User: A phenylalanine sits among leucines, a valine and acidic residues at this site on ribonuclease VapC from Cytophagales. How does my minibinder meet it?

Target: MGAEYLADTNAVIDLVLGRLPLVSAEWLDQRLDQQLVALSVITRIELLTKIEPATEYAFMQSFVQSVEVFPLDEPVVQQTIRLRQQHRIKLPDAIIAATALVHGLPLLTRNAADFQKITGLVVVDPHDPAQLPAR

Starting binder: QDEEEAELEAAARTLGMPARQAGKFINYRRYKRLEVESARLGGDLESEEGREVERLYRDVEANLERMARFYAKFAGVEAARRMVERVVSQ

Backbone model:
């Protein structure tokens, strides 16, 4: 069973820190339990460098080890180059968007405005329960 | 008013939350205090205000329980207890 969503860094942080609406958090927990959520390697790096306090590092490492993490491989690199040529988008965001495009996955992000112009990228905001599919 | 905003900002910094979610946390502390004060004064928790306080309290409790389960899954029950203690003692 393969991943059905790519989560960006802030979506994971918001889940962990209890910032999502409860319905959204439960929805995402369920998908994580079913191994339907993947991360970009950029998100892995950001989660392991942003978590505070530092004593929470082992927790985040255990979480990241439990999910599929897509590498910055050649297809993702080429897609990132194309996105950076077409859009004014920061490199970490470009890599995350490219990863979603290469793997054909919707991107879970609250920053829809940053990604909306990217043709072929489906964006779902977990802070808005109405955007989340039932079941 | 200014004290309320300072409380909101402090809660946001402590919990790593945006100000609007920190506002809900501050409102939870206030509704919990209001619940205690209403019970102390024989207040009617079945009133419209009492029902709203109960709904908000239940939402916060459910979210804390979810966070505790999430932490326990990846770091164990002791880590989850420490996280809950941090959140509720801030």
């Amino acid at each position: 069973m393969g991943a059905e969503y790519l989560a960006d860094t802030n979506a994971v942080i918001d889940l962990v820190l209890g910032r999502l609406p409860l319905v959204s958090a439960e929805w995402l927990d369920q998908r994580l339990d079913q191994q339907l959520v993947a991360l970009s390697v950029i998100t892995r790096i950001e989660l392991l460098t942003k978590i505070e306090p530092a004593t929470e590092y082992a927790f985040m490492q255990s979480f990241v080890q439990s999910v599929e993490v897509f590498p910055l491989d050649e297809p993702v690199v080429q897609q990132t180059i194309r996105l950076r040529q077409q859009h004014r988008i920061k490199l970490p965001d470009a890599i995350i968007a490219a990863t979603a495009l290469v793997h054909g996955l919707p991107l879970l992000t609250r920053n829809a405005a940053d990604f909306q112009k990217i043709t072929g990228l489906v964006v779902v905001d977990p802070h808005d329960p109405a955007q989340l599919p039932a079941r | 008013q200014d004290e309320e905003e300072a409380e909101l900002e402090a809660a946001a910094r402590t919990l790593g939350m945006p100000a609007r979610q920190a506002g809900k946390f501050i409102n939870y502390r206030r509704y919990k205090r209001l619940e205690v004060e209403s019970a102390r004064l024989g207040g009617d928790l079945e009133s419209e205000e009492g029902r709203e306080v109960e709904r908000l309290y239940r939402d916060v409790e459910a979210n804390l329980e979810r966070m505790a389960r999430f932490y326990a899954k990846f770091a164990g029950v002791e880590a989850a207890r420490r996280m809950v203690e941090r959140v509720v003692s801030q």

Expert: That is target Phe59, covered by Phe70, Tyr71, Phe74 and Ala75 of the binder's third helix. All structures and binding outcomes here are computed, and none comes from an experiment.

User: The first step edits binder glutamate 4 to glutamine and arginine 86 to valine. Only Arg86, in helix 4, has a steady partner, target Glu56. What happens?

Expert: Computed binding goes up, making this the template for further edits. The pose shifts: Val86 meets target Pro53 and Ala54, and binder Arg82 takes over the Glu56 salt bridge. Neither edit can be credited alone.

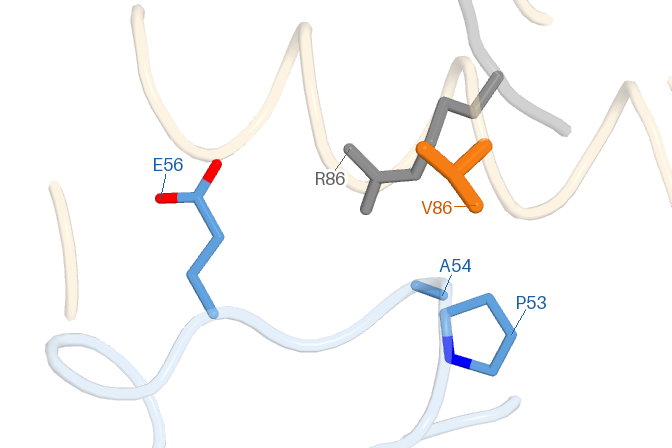
Arginine 86 to valine near target Pro53, Ala54 and Glu56, with the old side chain gray, the new orange and the target blue. Here and below, any dashes link polar atoms that lie close in one sampled model; the text counts only contacts that most of the models share.

User: And asparagine 27 to histidine with tyrosine 71 to threonine? Asn27 lacks a steady partner; Tyr71 touches target Phe59 and hydrogen-bonds to Val16's backbone.

Expert: The pair is predicted to bind far worse and is dropped. No reliable pose emerges to show why.

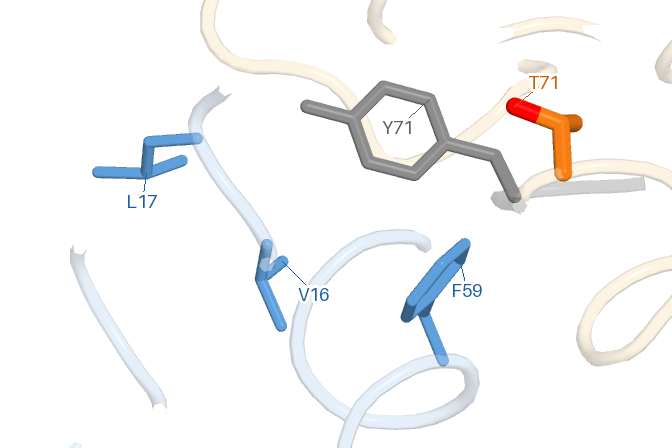
Tyrosine 71 to threonine near target Val16, Leu17 and Phe59.

User: Suppose tyrosine 71 to threonine accompanies lysine 24 to tyrosine, at a helix 2 position without steady contact?

Expert: The modelled interaction gets much stronger, and this becomes the template. Thr71 only grazes target Phe59 and Tyr24 finds no partner, but the binder shifts, bringing its Glu9 to target Arg19 and its Pro18 to target Pro53 and Glu56. That repositioning may explain the gain.

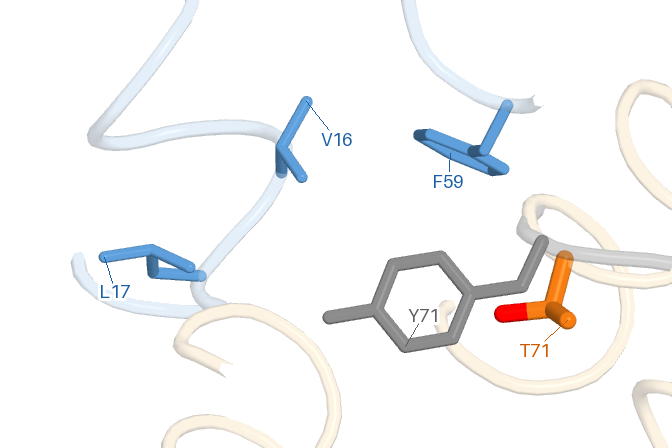
Tyrosine 71 to threonine beside target Val16, Leu17 and Phe59.

User: What about phenylalanine 70 to glutamine and alanine 75 to serine? Phe70 lies against target Leu15, Val16, Phe59 and Phe63; Ala75 now just brushes Phe59.

Expert: Computed binding holds level, so the template stays. Ser75 remains marginal, while Gln70 hydrogen-bonds to target Asp29, perhaps offsetting the lost hydrophobic packing.

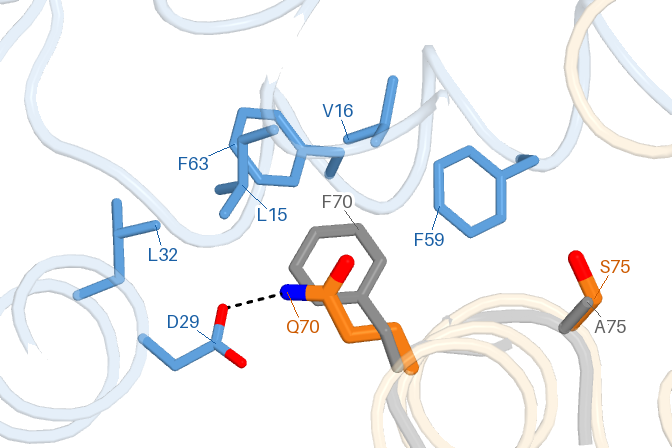
Phenylalanine 70 to glutamine and alanine 75 to serine near target Leu15, Val16, Asp29, Phe59 and Phe63.

User: And glutamate 61 to arginine, off the interface, with threonine 71 to tyrosine, beside target Phe59?

Expert: It scores about even with the template and isn't kept. Tyr71 rests on target Phe59 again, so that contact seems to add little.

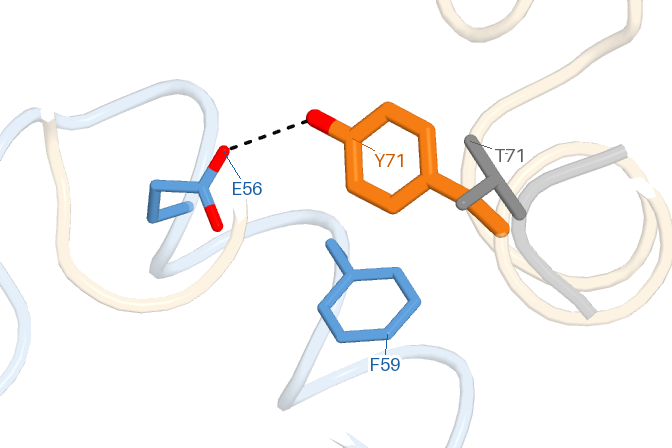
Threonine 71 to tyrosine near target Glu56 and Phe59.

User: How about arginine 66 to leucine and phenylalanine 74 to methionine? Arg66, in helix 3, salt-bridges target Asp29 and hydrogen-bonds to Leu15's backbone; Phe74 covers target Phe59, Ser62 and Phe63.

Expert: This is predicted to diminish binding. Met74 keeps those partners, whereas Leu66 touches target Ala25, Glu26 and Asp29 without either polar bond, the likelier cost.

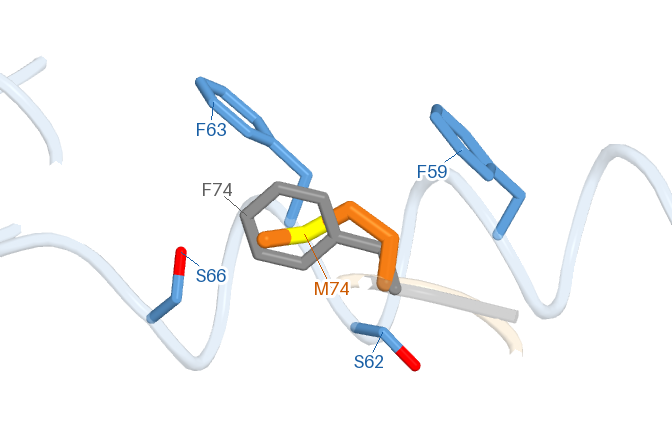
Phenylalanine 74 to methionine near target Phe59, Ser62, Phe63 and Ser66.

User: Arginine 20 to methionine with threonine 71 to valine? Arg20, in helix 2, salt-bridges target Glu56 and touches Val16 and Phe59, which Thr71 skims.

Expert: The modelled interaction is essentially unchanged, and the template stands. Val71 stays peripheral. Met20 preserves the packing and makes a backbone hydrogen bond with target Glu56, suggesting the charge is dispensable.

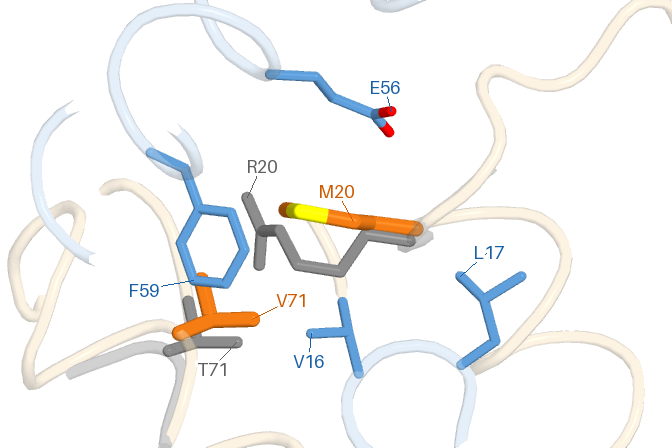
Arginine 20 to methionine and threonine 71 to valine near target Val16, Leu17, Glu56 and Phe59.

User: Take arginine 66 to aspartate and phenylalanine 74 to tyrosine, facing target Asp29 and Phe59 respectively.

Expert: Computed binding goes down sharply, with no dependable pose. Asp66 plausibly repels target Asp29, though tyrosine's hydroxyl could also interfere.

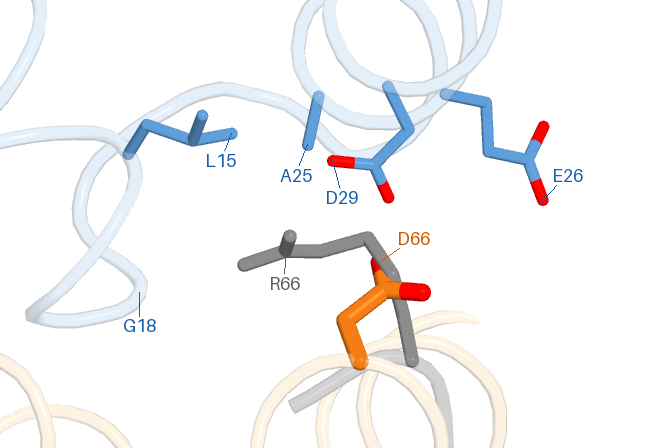
Arginine 66 to aspartate, overlaid on the template's pose, near target Leu15, Ala25 and Asp29.

User: And aspartate 59 to asparagine with arginine 66 to valine? Binder Asp59, in helix 3, touches target Leu22, and Arg66 holds target Leu15 and Asp29.

Expert: That scores far below the template. Asn59 keeps its contact, but Val66 scarcely reaches target Ala25 and Glu26. Binder Arg69 picks up target Asp29, apparently a poor substitute for Arg66's bonds.

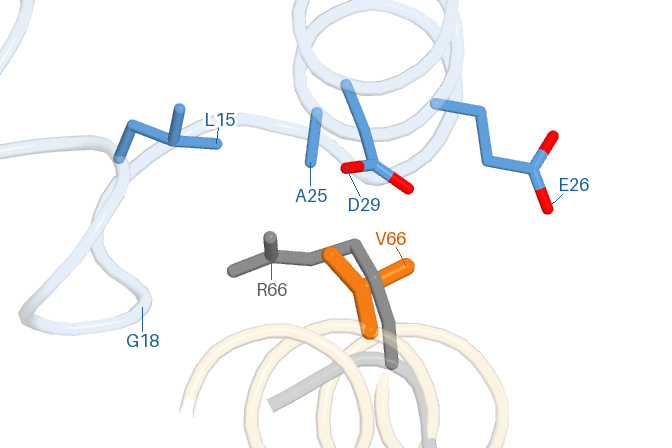
Arginine 66 to valine near target Leu15, Ala25, Glu26 and Asp29.

User: What of aspartate 59 to tyrosine, against target Leu22, with lysine 73 to glycine? Lys73 salt-bridges target Asp33.

Expert: Predicted binding is far worse, and the pose is uncertain. Glycine cannot make that bridge and may loosen helix 3, but tyrosine's bulk could contribute.

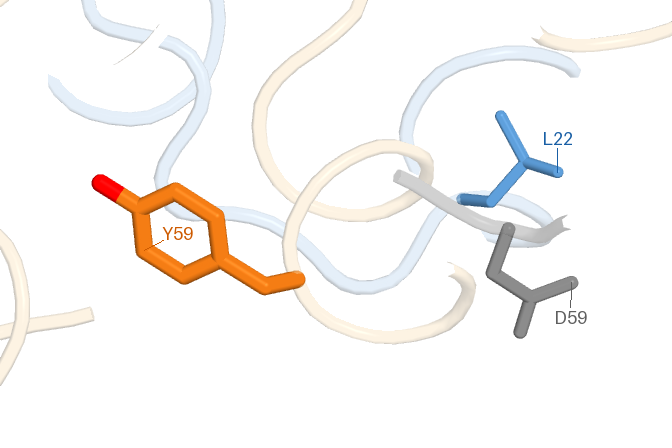
Aspartate 59 to tyrosine, overlaid on the template's pose, near target Leu22.

User: Asparagine 27 to valine and methionine 67 to leucine? Asn27, in helix 2, now hydrogen-bonds to target Gly18's backbone; Met67, in helix 3, lies across target Leu17 and Gly18.

Expert: The modelled interaction gets much weaker. Val27 cannot form that bond, and Leu67 loses target Leu17. Either loss could matter.

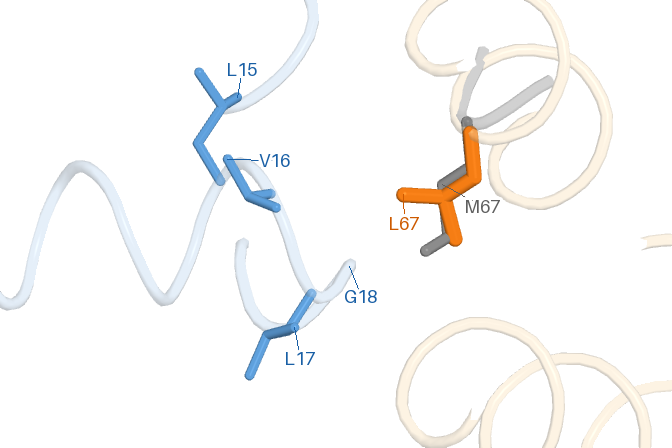
Methionine 67 to leucine near target Leu15, Val16, Leu17 and Gly18.

User: Consider phenylalanine 70 to methionine and phenylalanine 74 to isoleucine. Both rings contact target Phe59 and Phe63.

Expert: Computed binding goes down. Met70 loses target Phe63, and Ile74 loses a backbone hydrogen bond to target Ser62. Since glutamine was tolerated at 70, branched Ile74 is the likelier cause.

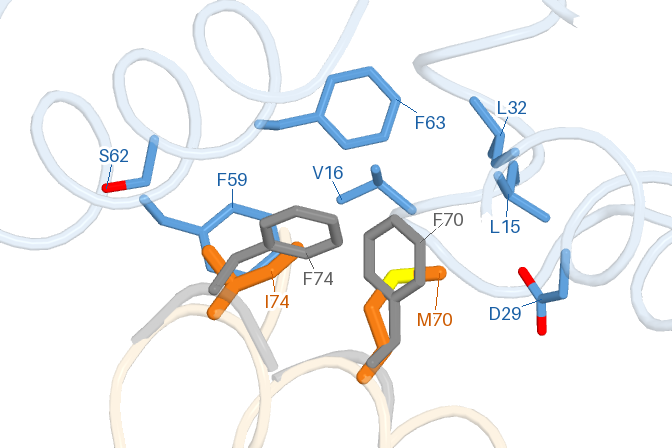
Phenylalanine 70 to methionine and phenylalanine 74 to isoleucine near target Leu15, Val16, Phe59, Ser62 and Phe63.

User: And asparagine 27 to aspartate with arginine 66 to histidine? The originals bond to the target backbone at Gly18 and Leu15.

Expert: Together they are predicted to diminish binding greatly. No trustworthy pose results, but aspartate lacks asparagine's hydrogen-bond donor, and short, mostly neutral histidine probably cannot bridge to target Asp29.

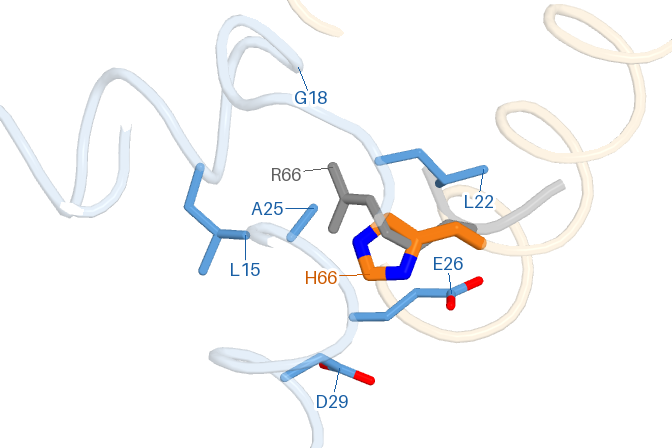
Arginine 66 to histidine near target Leu15, Gly18, Ala25 and Asp29.

User: Alanine 19 to valine with methionine 67 to valine? Ala19, in helix 2, brushes target Leu17, which Met67 covers.

Expert: This step scores far below the template. Val19 gains packing against target Leu17, but Val67 hardly reaches target Gly18, and binder Asn27 loses its bond there. As with leucine, methionine's reach seems to be missed.

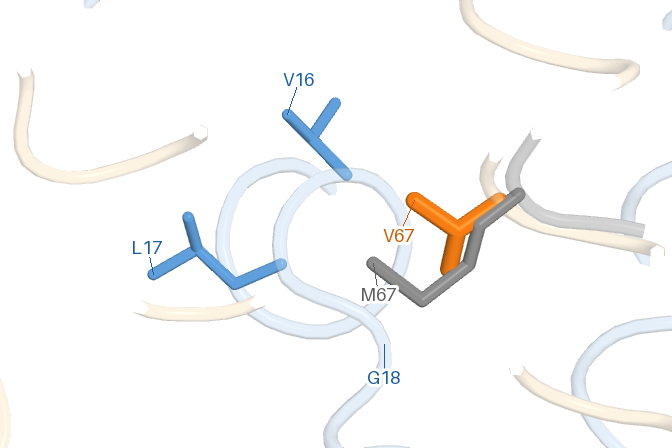
Methionine 67 to valine near target Val16, Leu17 and Gly18.

User: What if arginine 20 to methionine, at target Glu56, joins aspartate 59 to tyrosine, at target Leu22?

Expert: It is predicted to bind worse. Met20 keeps its packing and Tyr59 engages target Pro21 and Leu22, but binder Ala62 loses Leu22 and binder Arg66 packs less against target Asp29. Met20 was tolerated earlier, so crowding by tyrosine is plausible.

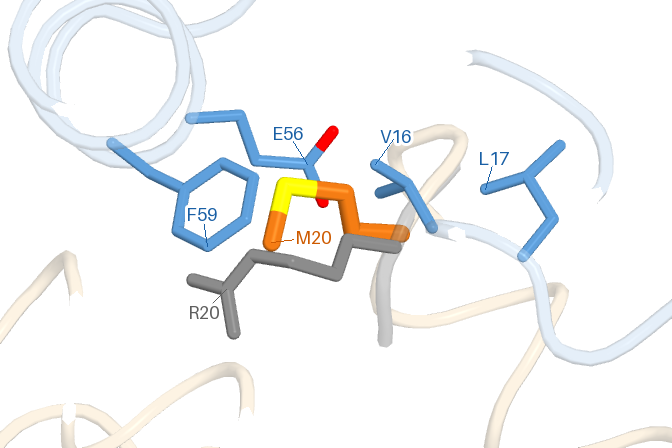
Arginine 20 to methionine near target Val16, Leu17, Glu56 and Phe59.

User: And arginine 13 to lysine with alanine 19 to lysine? Arg13, in helix 1, has no steady partner; Ala19 grazes target Leu17.

Expert: The pair is predicted to boost binding and becomes the template. Neither lysine gains contacts, so the effect looks indirect: binder Leu8 and Asn27 engage target Leu17, and binder Glu5 replaces Glu9 opposite target Arg19.

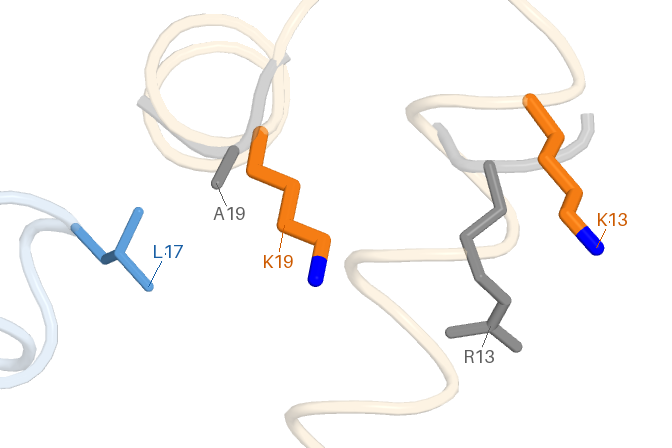
Alanine 19 to lysine and arginine 13 to lysine, with target Leu17.

User: Phenylalanine 74 to histidine with valine 86 to alanine? Phe74 spans target Phe59, Ser62, Phe63 and Ser66; Val86 no longer makes steady contact.

Expert: The modelled interaction gets weaker. Ala86 has no partner either. His74 hydrogen-bonds to target Ser62 and Phe63's backbone but loses Ser66; a polar ring may suit this largely hydrophobic patch less.

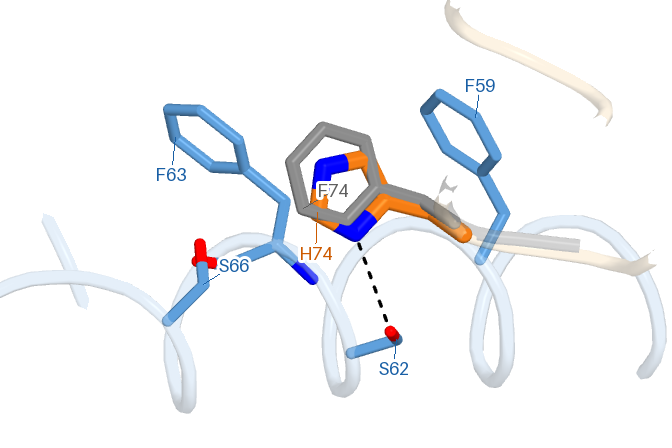
Phenylalanine 74 to histidine near target Phe59, Ser62, Phe63 and Ser66.

User: Which design comes out best?

Expert: The template carrying Gln4, Lys13, Lys19, Tyr24, Thr71 and Val86, predicted to bind far better than the start: QDEQEAELEAAAKTLGMPKRQAGYFINYRRYKRLEVESARLGGDLESEEGREVERLYRDVEANLERMARFTAKFAGVEAARRMVEVVVSQ

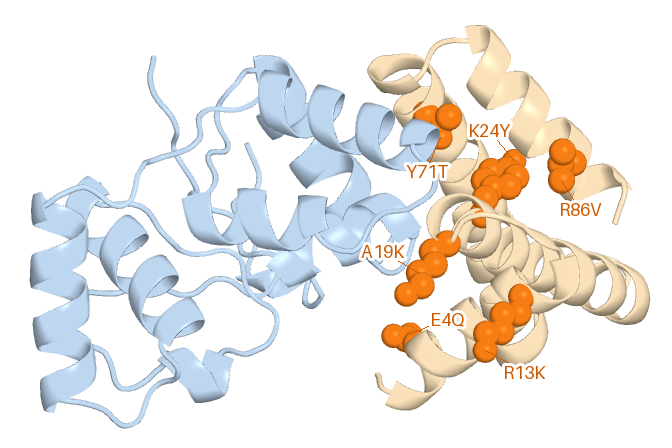
The final complex, target pale blue and binder pale orange, with side chains changed from the start as orange spheres.

User: So what does this target want?

Expert: Edits came in pairs, so individual roles are inferred. The predictions favor a long, positive Arg66 reaching target Asp29 and Leu15's backbone, a flexible Met67 and a hydrogen-bonding Asn27 at target Leu17 and Gly18, and a nonpolar, aromatic Phe74 against target Phe59 and Phe63. Binder Lys73 probably helps opposite target Asp33.

Binder positions 20, 70 and 71 appear more forgiving, and the predicted gains came from peripheral edits accompanied by new contacts elsewhere. The predictions disfavor shortening binder residues 66 or 67, replacing Asn27 or Phe74, and placing tyrosine at 59 or glycine at 73.